The nanobody covers a patch of a nuclear transport factor 2 family protein from Mumia that consists mostly of loops, along with the end of a helix, short stretches of strand and the C-terminal tail. Every structure and binding effect described here is inferred by computation, and none has been observed in an experiment.

Target sequence: MTQSTATSYDTLLSDYLAFWNETDADLRATIAERTFAPGVTYVDPQAEVSGREALSELVGAVHQQLPGARFSPGDLVDGHHDVLRFTWNLGPEGAPDTIVGADVALLTPEGRMSHIVGFIDRAPRA

Starting nanobody: QVQLQESGGGLVQAGGSLRLSCAASGSSISGLDVGWYRQAPGKQREFVAISQPGGTSEAGSVKGRFTISRDNAKNTVYLQMNSLEPEDTAVYYCNVINGFDFYWGQGTQVTVSA

The predicted pose of the binder on its target:
């Protein structure tokens, strides 16, 4: 296990969720550098942004809206070639799956996420 | 958008009870997730209880002592707090989750004296 040029799908998902869970903007920027390509694109039903900084600002806005909520891994992690697909949850301690989503990420040869497409699978509705 | 107003806080001796209310306006809470959080001085806001259409859940530290309920017809959420301890002292906030929109009230102070 001496090769260090590829990141495991589990490690990359862990870094991605650590990024989304980090409320300190400086620490979050450090995580972004190891997780995303500089020109990363991100799109979900609520937002479309480009670049590490814009994505970090989006994460900050989520934590302003729901203090104390956390993202956690869902049941699916799946990948092949330079594509990673996974599910995630967002919610408070007692209801961690209040919101459930699924993302697909494209990876650079260096194992960083370059394009991320997200969908919301379940959320509270009136 | 939803506007939330908590009430029912106050000073109570350890072992006592309080019932908090959260009146919602602007939109119905029917079908939405509603919850209670609290924030003690110098601490992060923490989860207390949530009511979802499919059931309820309470934080481990308050399970068996606190009960969340709701009355969709009155557009109101409740937190029944029994066997109160000094460690329950905090500002209590209700919230409503609709999609990615998270609405918070202004909070009500609960103080539990030894």
């Amino acid at each position: 296990m001496t090769q260090s040029t590829a990141t495991s799908y589990d490690t990359l998902l862990s870094d991605y969720l650590a990024f989304w869970n980090e409320t300190d903007a400086d620490l979050r920027a450090t995580i972004a550098e190891r997780t995303f390509a500089p020109g990363v694109t991100y799109v979900d039903p609520q937002a479309e942004v480009s670049g590490r900084e814009a994505l970090s600002e989006l994460v900050g806005a989520v934590h302003q809206q729901l203090p104390g909520a956390r993202f956690s891994p869902g049941d699916l992690v799946d990948g092949h070639h330079d594509v990673l697909r996974f599910t995630w949850n967002l919610g408070p301690e007692g209801a961690p799956d209040t919101i459930v989503g699924a993302d697909v990420a494209l990876l650079t040869p260096e194992g960083r996420m370059s394009h991320i497409v997200g969908f919301i699978d379940r959320a509270p509705r009136a | 958008q939803v506007q939330l107003q908590e009430s029912g806080g106050g000073l109570v001796q350890a072992g006592g009870s309080l019932r908090l209310s959260c009146a919602a306006s602007g939109s119905s809470i029917s079908g939405l997730d509603v919850g209670w959080y609290r924030q003690a001085p110098g601490k992060q806001r923490e989860f207390v209880a949530i009511s979802q259409p499919g059931g309820t859940s309470e934080a481990g530290s308050v399970k068996g002592r606190f009960t969340i309920s709701r009355d969709n017809a009155k557009n109101t959420v409740y937190l029944q707090m029994n066997s109160l301890e000094p460690e329950d002292t905090a500002v209590y906030y209700c919230n409503v989750i609709n999609g990615f929109d998270f609405y918070w009230g202004q909070g009500t102070q609960v103080t539990v004296s030894a």

Residues are numbered sequentially along each chain, without an antibody numbering scheme. Each step makes one or more replacements in the baseline, the best design so far, and is compared with it.

## Step 1: Phe100→Arg

Phe100, in the binder's CDR3, rests against the target's Gln46, Ile99 and Ile120. In terms of predicted binding, Phe100→Arg makes the binder inferior to the baseline. The arginine forms a salt bridge with the target's Asp44 and still meets Gln46 and Ile120, but it loses Ile99. The ion pair apparently does not repay the cost of putting a charge beside two isoleucines.

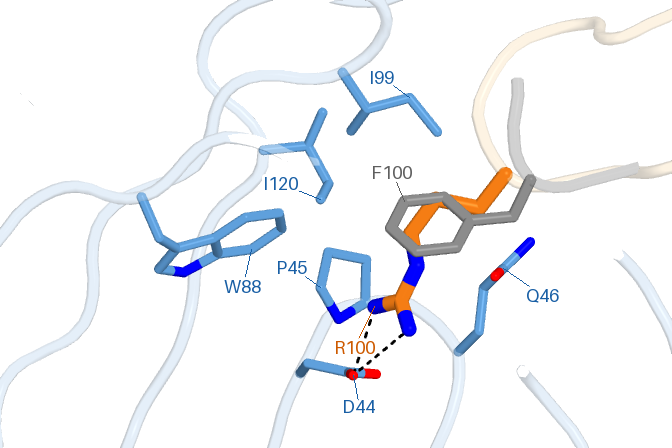
Phe100→Arg near the target's Asp44, Gln46, Ile99 and Ile120, with the old side chain gray, the new one orange and target residues blue. Each close-up shows one of several predicted models, with close polar atoms joined by dashes; the text follows the consensus of the predictions, so the two can differ.

## Step 2: Phe102→Glu

The binder's Phe102, also in CDR3, lies against Gln65, Leu66 and Ile99 of the target. In silico, Phe102→Glu should lower affinity sharply. The variant cannot be placed on the target with confidence, so its contacts are unknown. A carboxylate is probably a poor substitute for a ring that covers leucine and isoleucine.

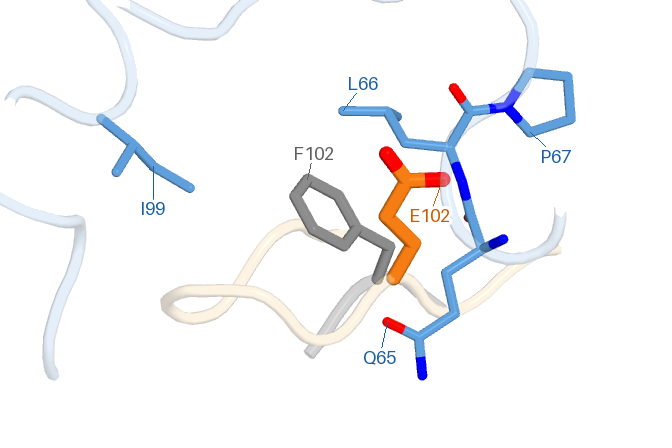
Phe102→Glu, laid onto the earlier design's pose, with the target's Gln65, Leu66, Pro67 and Ile99.

## Step 3: Asp33→Leu

Asp33, in the binder's CDR1, touches Pro124 in the target's tail. Introduced into this binder, Asp33→Leu is a predicted setback. No reliable binding arrangement emerges. Leucine would seem a natural partner for proline, so one possibility is that its bulkier side chain lacks room here.

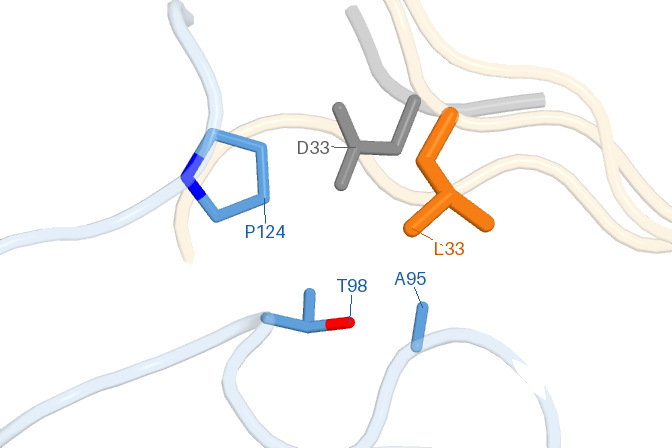
Asp33→Leu with the target's Ala95, Thr98 and Pro124.

## Step 4: Gln52→Met/Ile97→Leu

The binder's Gln52, in CDR2, only grazes the target's Ala95 and Thr98, while Ile97 in CDR3 sits against the target's Pro124. As a result of Gln52→Met/Ile97→Leu, a great deal of computed affinity is lost. The position of the binder becomes uncertain. Moving the branch point of residue 97 may spoil a close fit, but the two replacements cannot be judged separately.

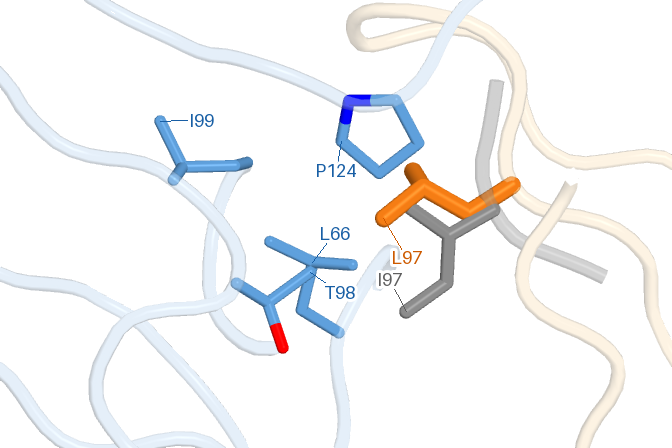
Ile97→Leu with the target's Leu66, Thr98, Ile99 and Pro124.

## Step 5: Leu32→His

Leu32 of the binder's CDR1 leans on the target's last two residues, Arg125 and Ala126. The modelled effect of Leu32→His on binding is strongly detrimental. There is no dependable geometry to inspect. Plausibly, a flat, polar ring supports the tail less well than an aliphatic side chain does.

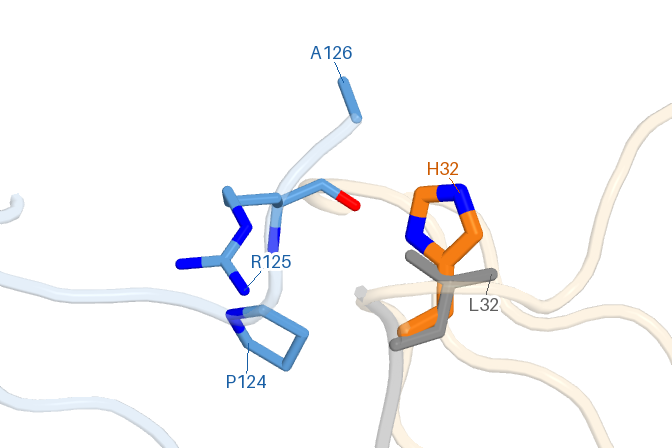
Leu32→His with the target's Pro124, Arg125 and Ala126.

## Step 6: Phe100→Leu

This step returns to the binder's Phe100 and its contacts with the target's Gln46, Ile99 and Ile120. For binding the target, Phe100→Leu is predicted to make the binder superior to the baseline, and it is carried forward. Leucine meets the same residues, so the contacts alone do not explain the gain. A smaller aliphatic group may simply settle against the isoleucines more easily than a rigid ring.

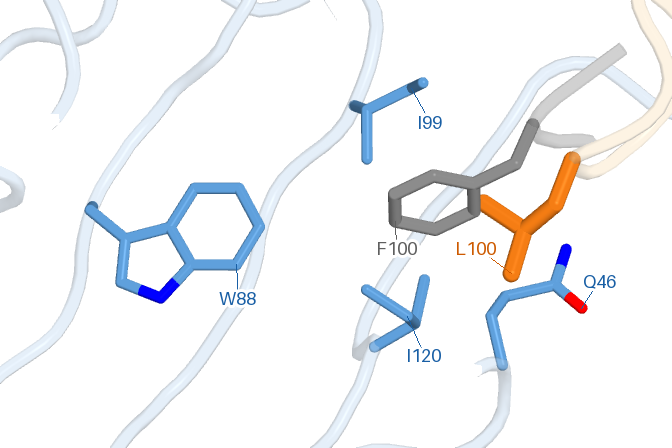
Phe100→Leu with the target's Gln46, Trp88, Ile99 and Ile120.

## Step 7: Asn98→Asp/Leu100→Met

Asn98, in the binder's CDR3, brushes the target's tail from Pro124 to Ala126, and Leu100 covers the target's Gln46, Ile99 and Ile120. In silico, Asn98→Asp/Leu100→Met should leave affinity about where it is, so the baseline stands. Methionine keeps leucine's partners, and the aspartate only skims Pro124 and Arg125. Both look like conservative changes, although opposing effects could be cancelling.

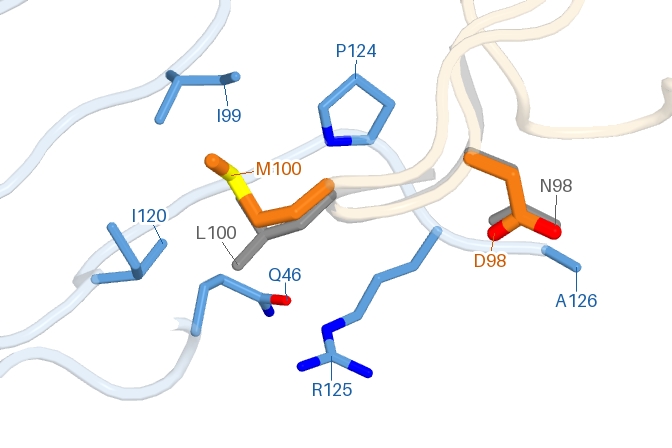
Asn98→Asp/Leu100→Met with the target's Gln46, Ile99, Ile120, Pro124, Arg125 and Ala126.

## Step 8: Gly99→Tyr

The binder's Gly99, in CDR3, makes a main-chain hydrogen bond with the backbone of the target's Pro124. Introduced here, Gly99→Tyr is an improvement for computed binding and joins the baseline. The hydrogen bond survives, and the new ring lies against the target's Ile120, Ala123 and Arg125. It likely helps by covering surface that glycine leaves bare, tying the tail to the strand that precedes it.

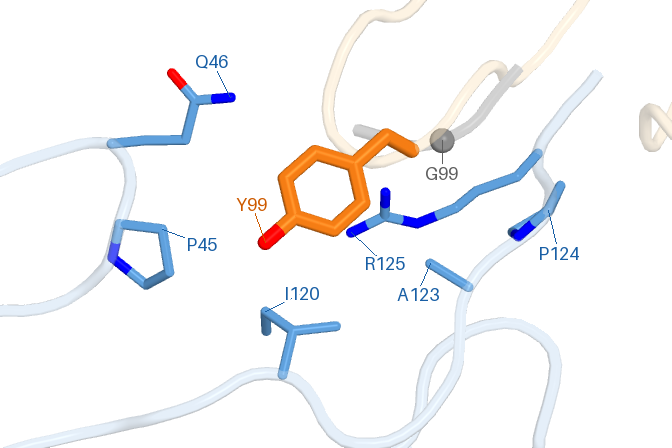
Gly99→Tyr with the target's Ile120, Ala123, Pro124 and Arg125.

## Step 9: Asp33→Ala/Asn98→Asp

In the binder, Asp33 contacts the target's Pro124, and Asn98 lies at the edge of the same tail. With Asp33→Ala/Asn98→Asp, predicted affinity is gained, and both replacements are kept. Ala33 still meets Pro124 and Asp98 remains peripheral, while the binder's Gly31 gains a backbone-to-backbone hydrogen bond with the target's Arg125.

A small, uncharged residue at 33 may let the tail draw closer, which would fit the loss seen with leucine. Asp98 may also offer some attraction to Arg125. Neither replacement is tested alone, so the credit belongs to the pair.

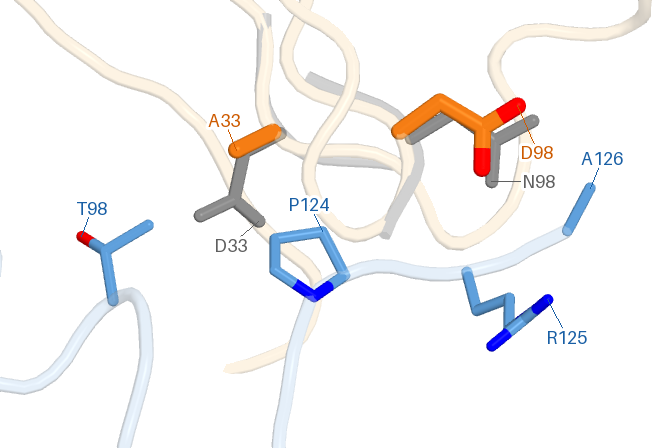
Asp33→Ala/Asn98→Asp with the target's Thr98, Pro124, Arg125 and Ala126.

## Step 10: Asp101→Asn

Asp101, in the binder's CDR3, is hydrogen-bonded to the target's Gln46. The computed effect of Asp101→Asn on binding is roughly neutral, and aspartate stays. The asparagine loses the bond and makes only glancing contact with Gln46. This suggests that the bond is worth little, as is common when water can take a polar partner's place.

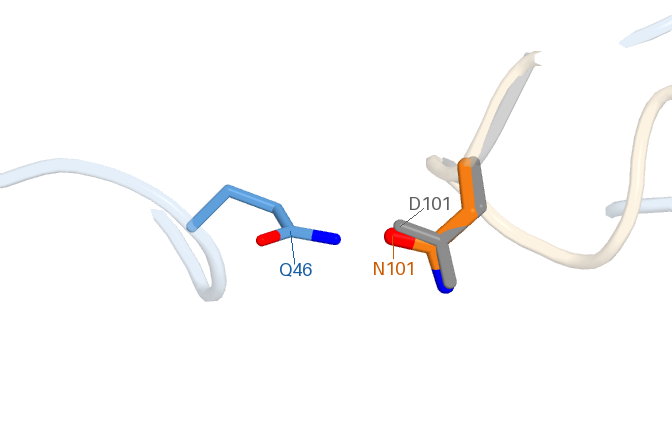
Asp101→Asn with the target's Gln46.

## Step 11: Ser57→Met/Ile97→Val

The binder's Ser57, in CDR2, touches the target's Gly94 and hydrogen-bonds to its backbone. In the current baseline, the binder's Ile97 reaches the target's Leu66 as well as Pro124. In terms of modelled binding, Ser57→Met/Ile97→Val leaves the binder far inferior to the baseline. Met57 stays against Gly94 without the hydrogen bond, and Val97 keeps Pro124 but loses Leu66. Either loss could be responsible, and this step does not distinguish them.

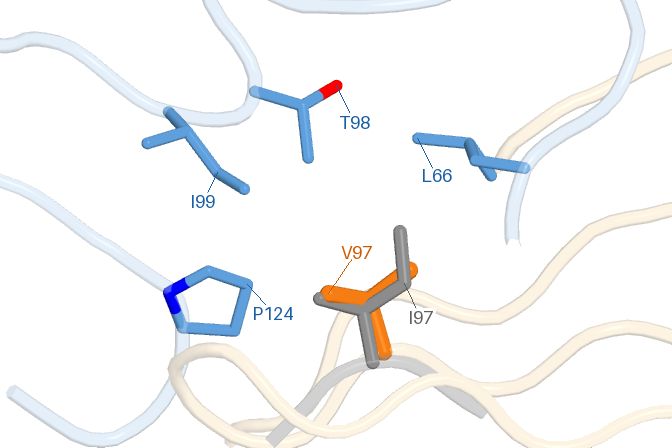
Ile97→Val with the target's Leu66, Thr98, Ile99 and Pro124.

## Step 12: Leu100→Glu

The binder's Leu100 nestles against the target's Gln46, Ile99 and Ile120, and its backbone now hydrogen-bonds to Gln46. In silico, Leu100→Glu should reduce affinity greatly. The variant finds no convincing placement. As with arginine, a charge probably sits badly on the isoleucines, and a negative one may also be repelled by the target's nearby Asp44.

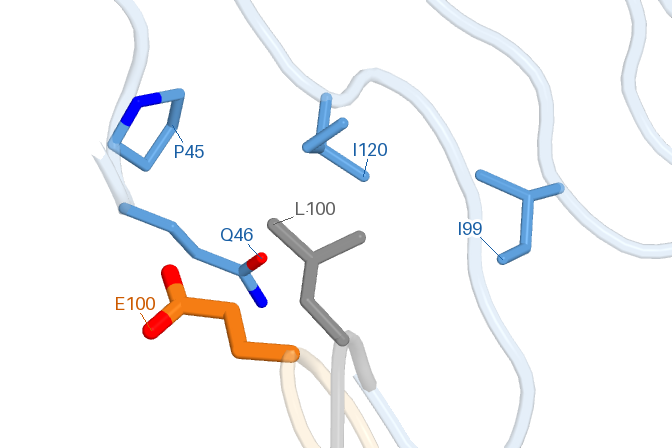
Leu100→Glu with the target's Pro45, Gln46, Ile99 and Ile120.

## Step 13: Tyr99→Asn

The binder's Tyr99 covers the target's Ile120, Ala123 and Arg125 while its backbone bonds to Pro124. Introduced into the baseline, Tyr99→Asn is an expected setback for binding. Asparagine retains the backbone bond but trades the ring's contacts for one with the target's Ala126, which the binder's Leu32 no longer touches.

The target's Arg125 picks up a backbone hydrogen bond from the binder's Ser28, and both packing and a salt bridge with the binder's Asp98. These additions evidently fall short. Taken with glycine, the result suggests that a large ring is what serves this position.

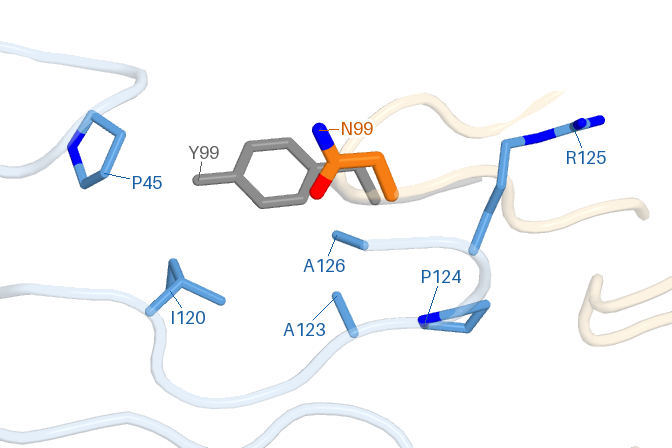
Tyr99→Asn with the target's Ile120, Ala123, Pro124, Arg125 and Ala126.

## Step 14: Ile97→Val

Here the binder's Ile97, which spans the target's Leu66 and Pro124, is replaced alone. As a result of Ile97→Val, much predicted affinity is lost. Valine, shorter by one carbon, again touches Pro124 but misses Leu66, so the reach across both residues seems important. This replacement is enough to account for a drop like that in step 11, which leaves the effect of Ser57→Met unknown.

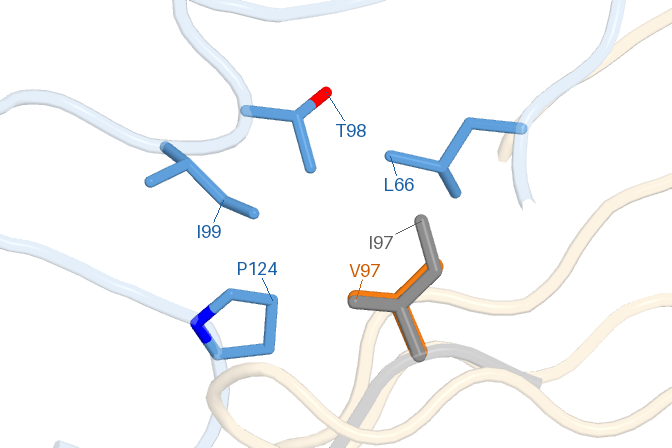
Ile97→Val with the target's Leu66, Thr98, Ile99 and Pro124.

## Step 15: Leu32→Lys/Phe102→Tyr

The binder's Leu32 supports the target's Arg125 and Ala126, and its Phe102 covers the target's Gln65, Leu66 and Ile99. The predicted effect of Leu32→Lys/Phe102→Tyr on binding is severely detrimental. Lys32 lets go of the tail's tip and only brushes Pro124, while Tyr102 holds Gln65 and Leu66 but loses Ile99. Lysine may be repelled by Arg125, and the tyrosine hydroxyl may be unwelcome in a nonpolar site. The share of each is unresolved.

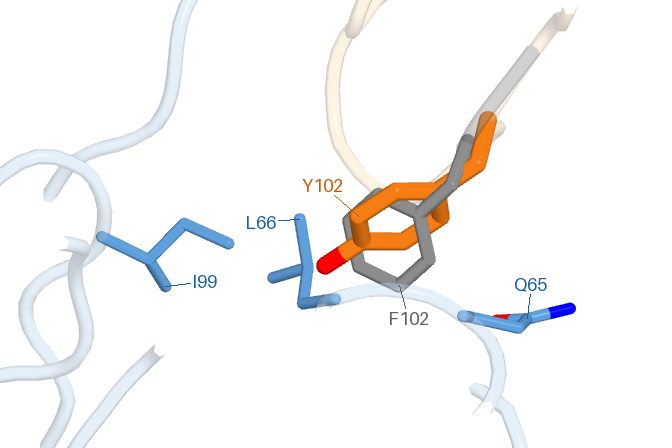
Phe102→Tyr with the target's Gln65, Leu66 and Ile99.

## Step 16: Phe102→Glu

The replacement from step 2 recurs in the present baseline, where the binder's Phe102 still rests on the target's Gln65, Leu66 and Ile99. For binding, Phe102→Glu is computed to make the binder far inferior to the baseline.

This time the contacts can be read. Glu102 touches the target's Leu66 and Pro67, pairs its backbone with that of Gln65 and hydrogen-bonds to the backbone of Gly68, but it leaves Ile99. Elsewhere, the binder's Asp98 gains a salt bridge with the target's Arg125, its Leu32 loses the target's Ala126, and its Trp104 loses a hydrogen bond to the Gln65 backbone. The new polar contacts apparently cannot make up for the missing ring and these disturbances.

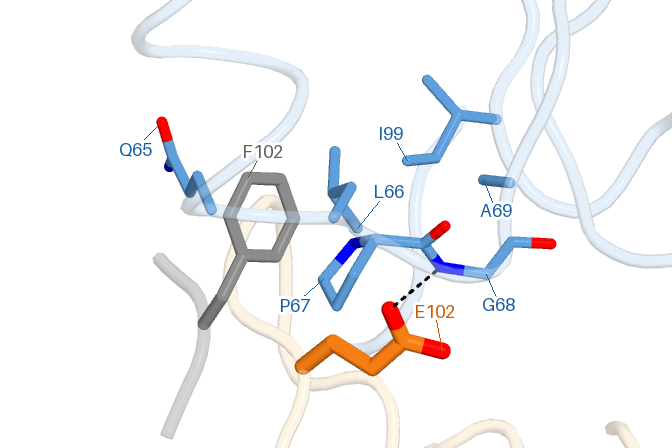
Phe102→Glu with the target's Gln65, Leu66, Pro67, Gly68 and Ile99.

## Step 17: Ser30→Gly/Gly31→Phe

In the binder's CDR1, Ser30 lightly touches the target's Arg125 and Ala126, and Gly31 bonds to Arg125 backbone to backbone. In silico, Ser30→Gly/Gly31→Phe should not appreciably alter affinity, and the baseline is retained. Gly30 has no consistent contact with the target. Phe31 preserves the backbone bond without adding packing, and the binder's Asp98 gains a hydrogen bond to the backbone of the target's Ala126. This stretch seems to contribute mainly through its main chain.

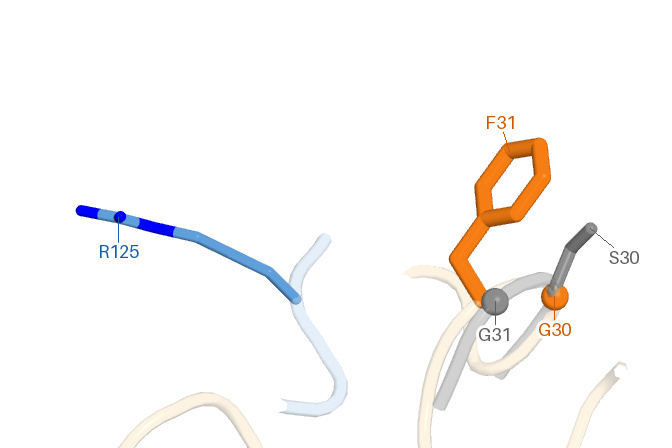
Ser30→Gly/Gly31→Phe with the target's Arg125.

## The resulting design

The best design is the baseline from step 9, carrying Asp33→Ala/Asn98→Asp/Gly99→Tyr/Phe100→Leu. It is predicted to bind far better than the starting nanobody, and its interface is modelled with confidence.

Final nanobody: QVQLQESGGGLVQAGGSLRLSCAASGSSISGLAVGWYRQAPGKQREFVAISQPGGTSEAGSVKGRFTISRDNAKNTVYLQMNSLEPEDTAVYYCNVIDYLDFYWGQGTQVTVSA

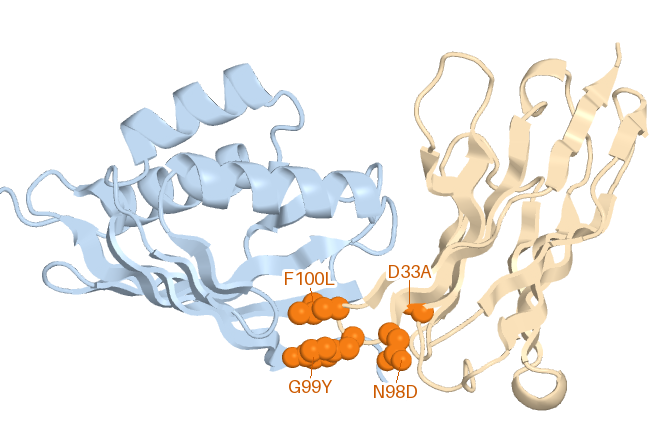
The whole final complex, with the target pale blue, the binder pale orange and the side chains that differ from the start shown as orange spheres.

## What this target wants from a binder

The predictions favor close nonpolar packing from CDR3. In the binder, that means isoleucine at 97 to span the target's Leu66 and Pro124, and tyrosine at 99 to cover Ile120, Ala123 and Arg125. It also means a medium-sized hydrophobic side chain such as leucine at 100 against Ile99 and Ile120, and phenylalanine at 102 against Leu66 and Ile99.

Along the target's tail, the predictions favor leucine at binder position 32, alanine at 33 in combination with aspartate at 98, and backbone hydrogen bonds from 31 and 99. Binder positions 30, 31 and 101 appear tolerant of the side chains tried. The binder's Phe47, Ile50, Ser57 and Gly60 meet the target's loop from Pro92 to Ala95, and its Arg45 and Trp104 meet Pro67, though none of these is tested alone.

The changes to avoid in the binder are charge at 100 or 102, histidine at 32, leucine at 33, and a shorter side chain at 97 or 99. In these models, a new salt bridge or hydrogen bond does not compensate for giving up nonpolar contact.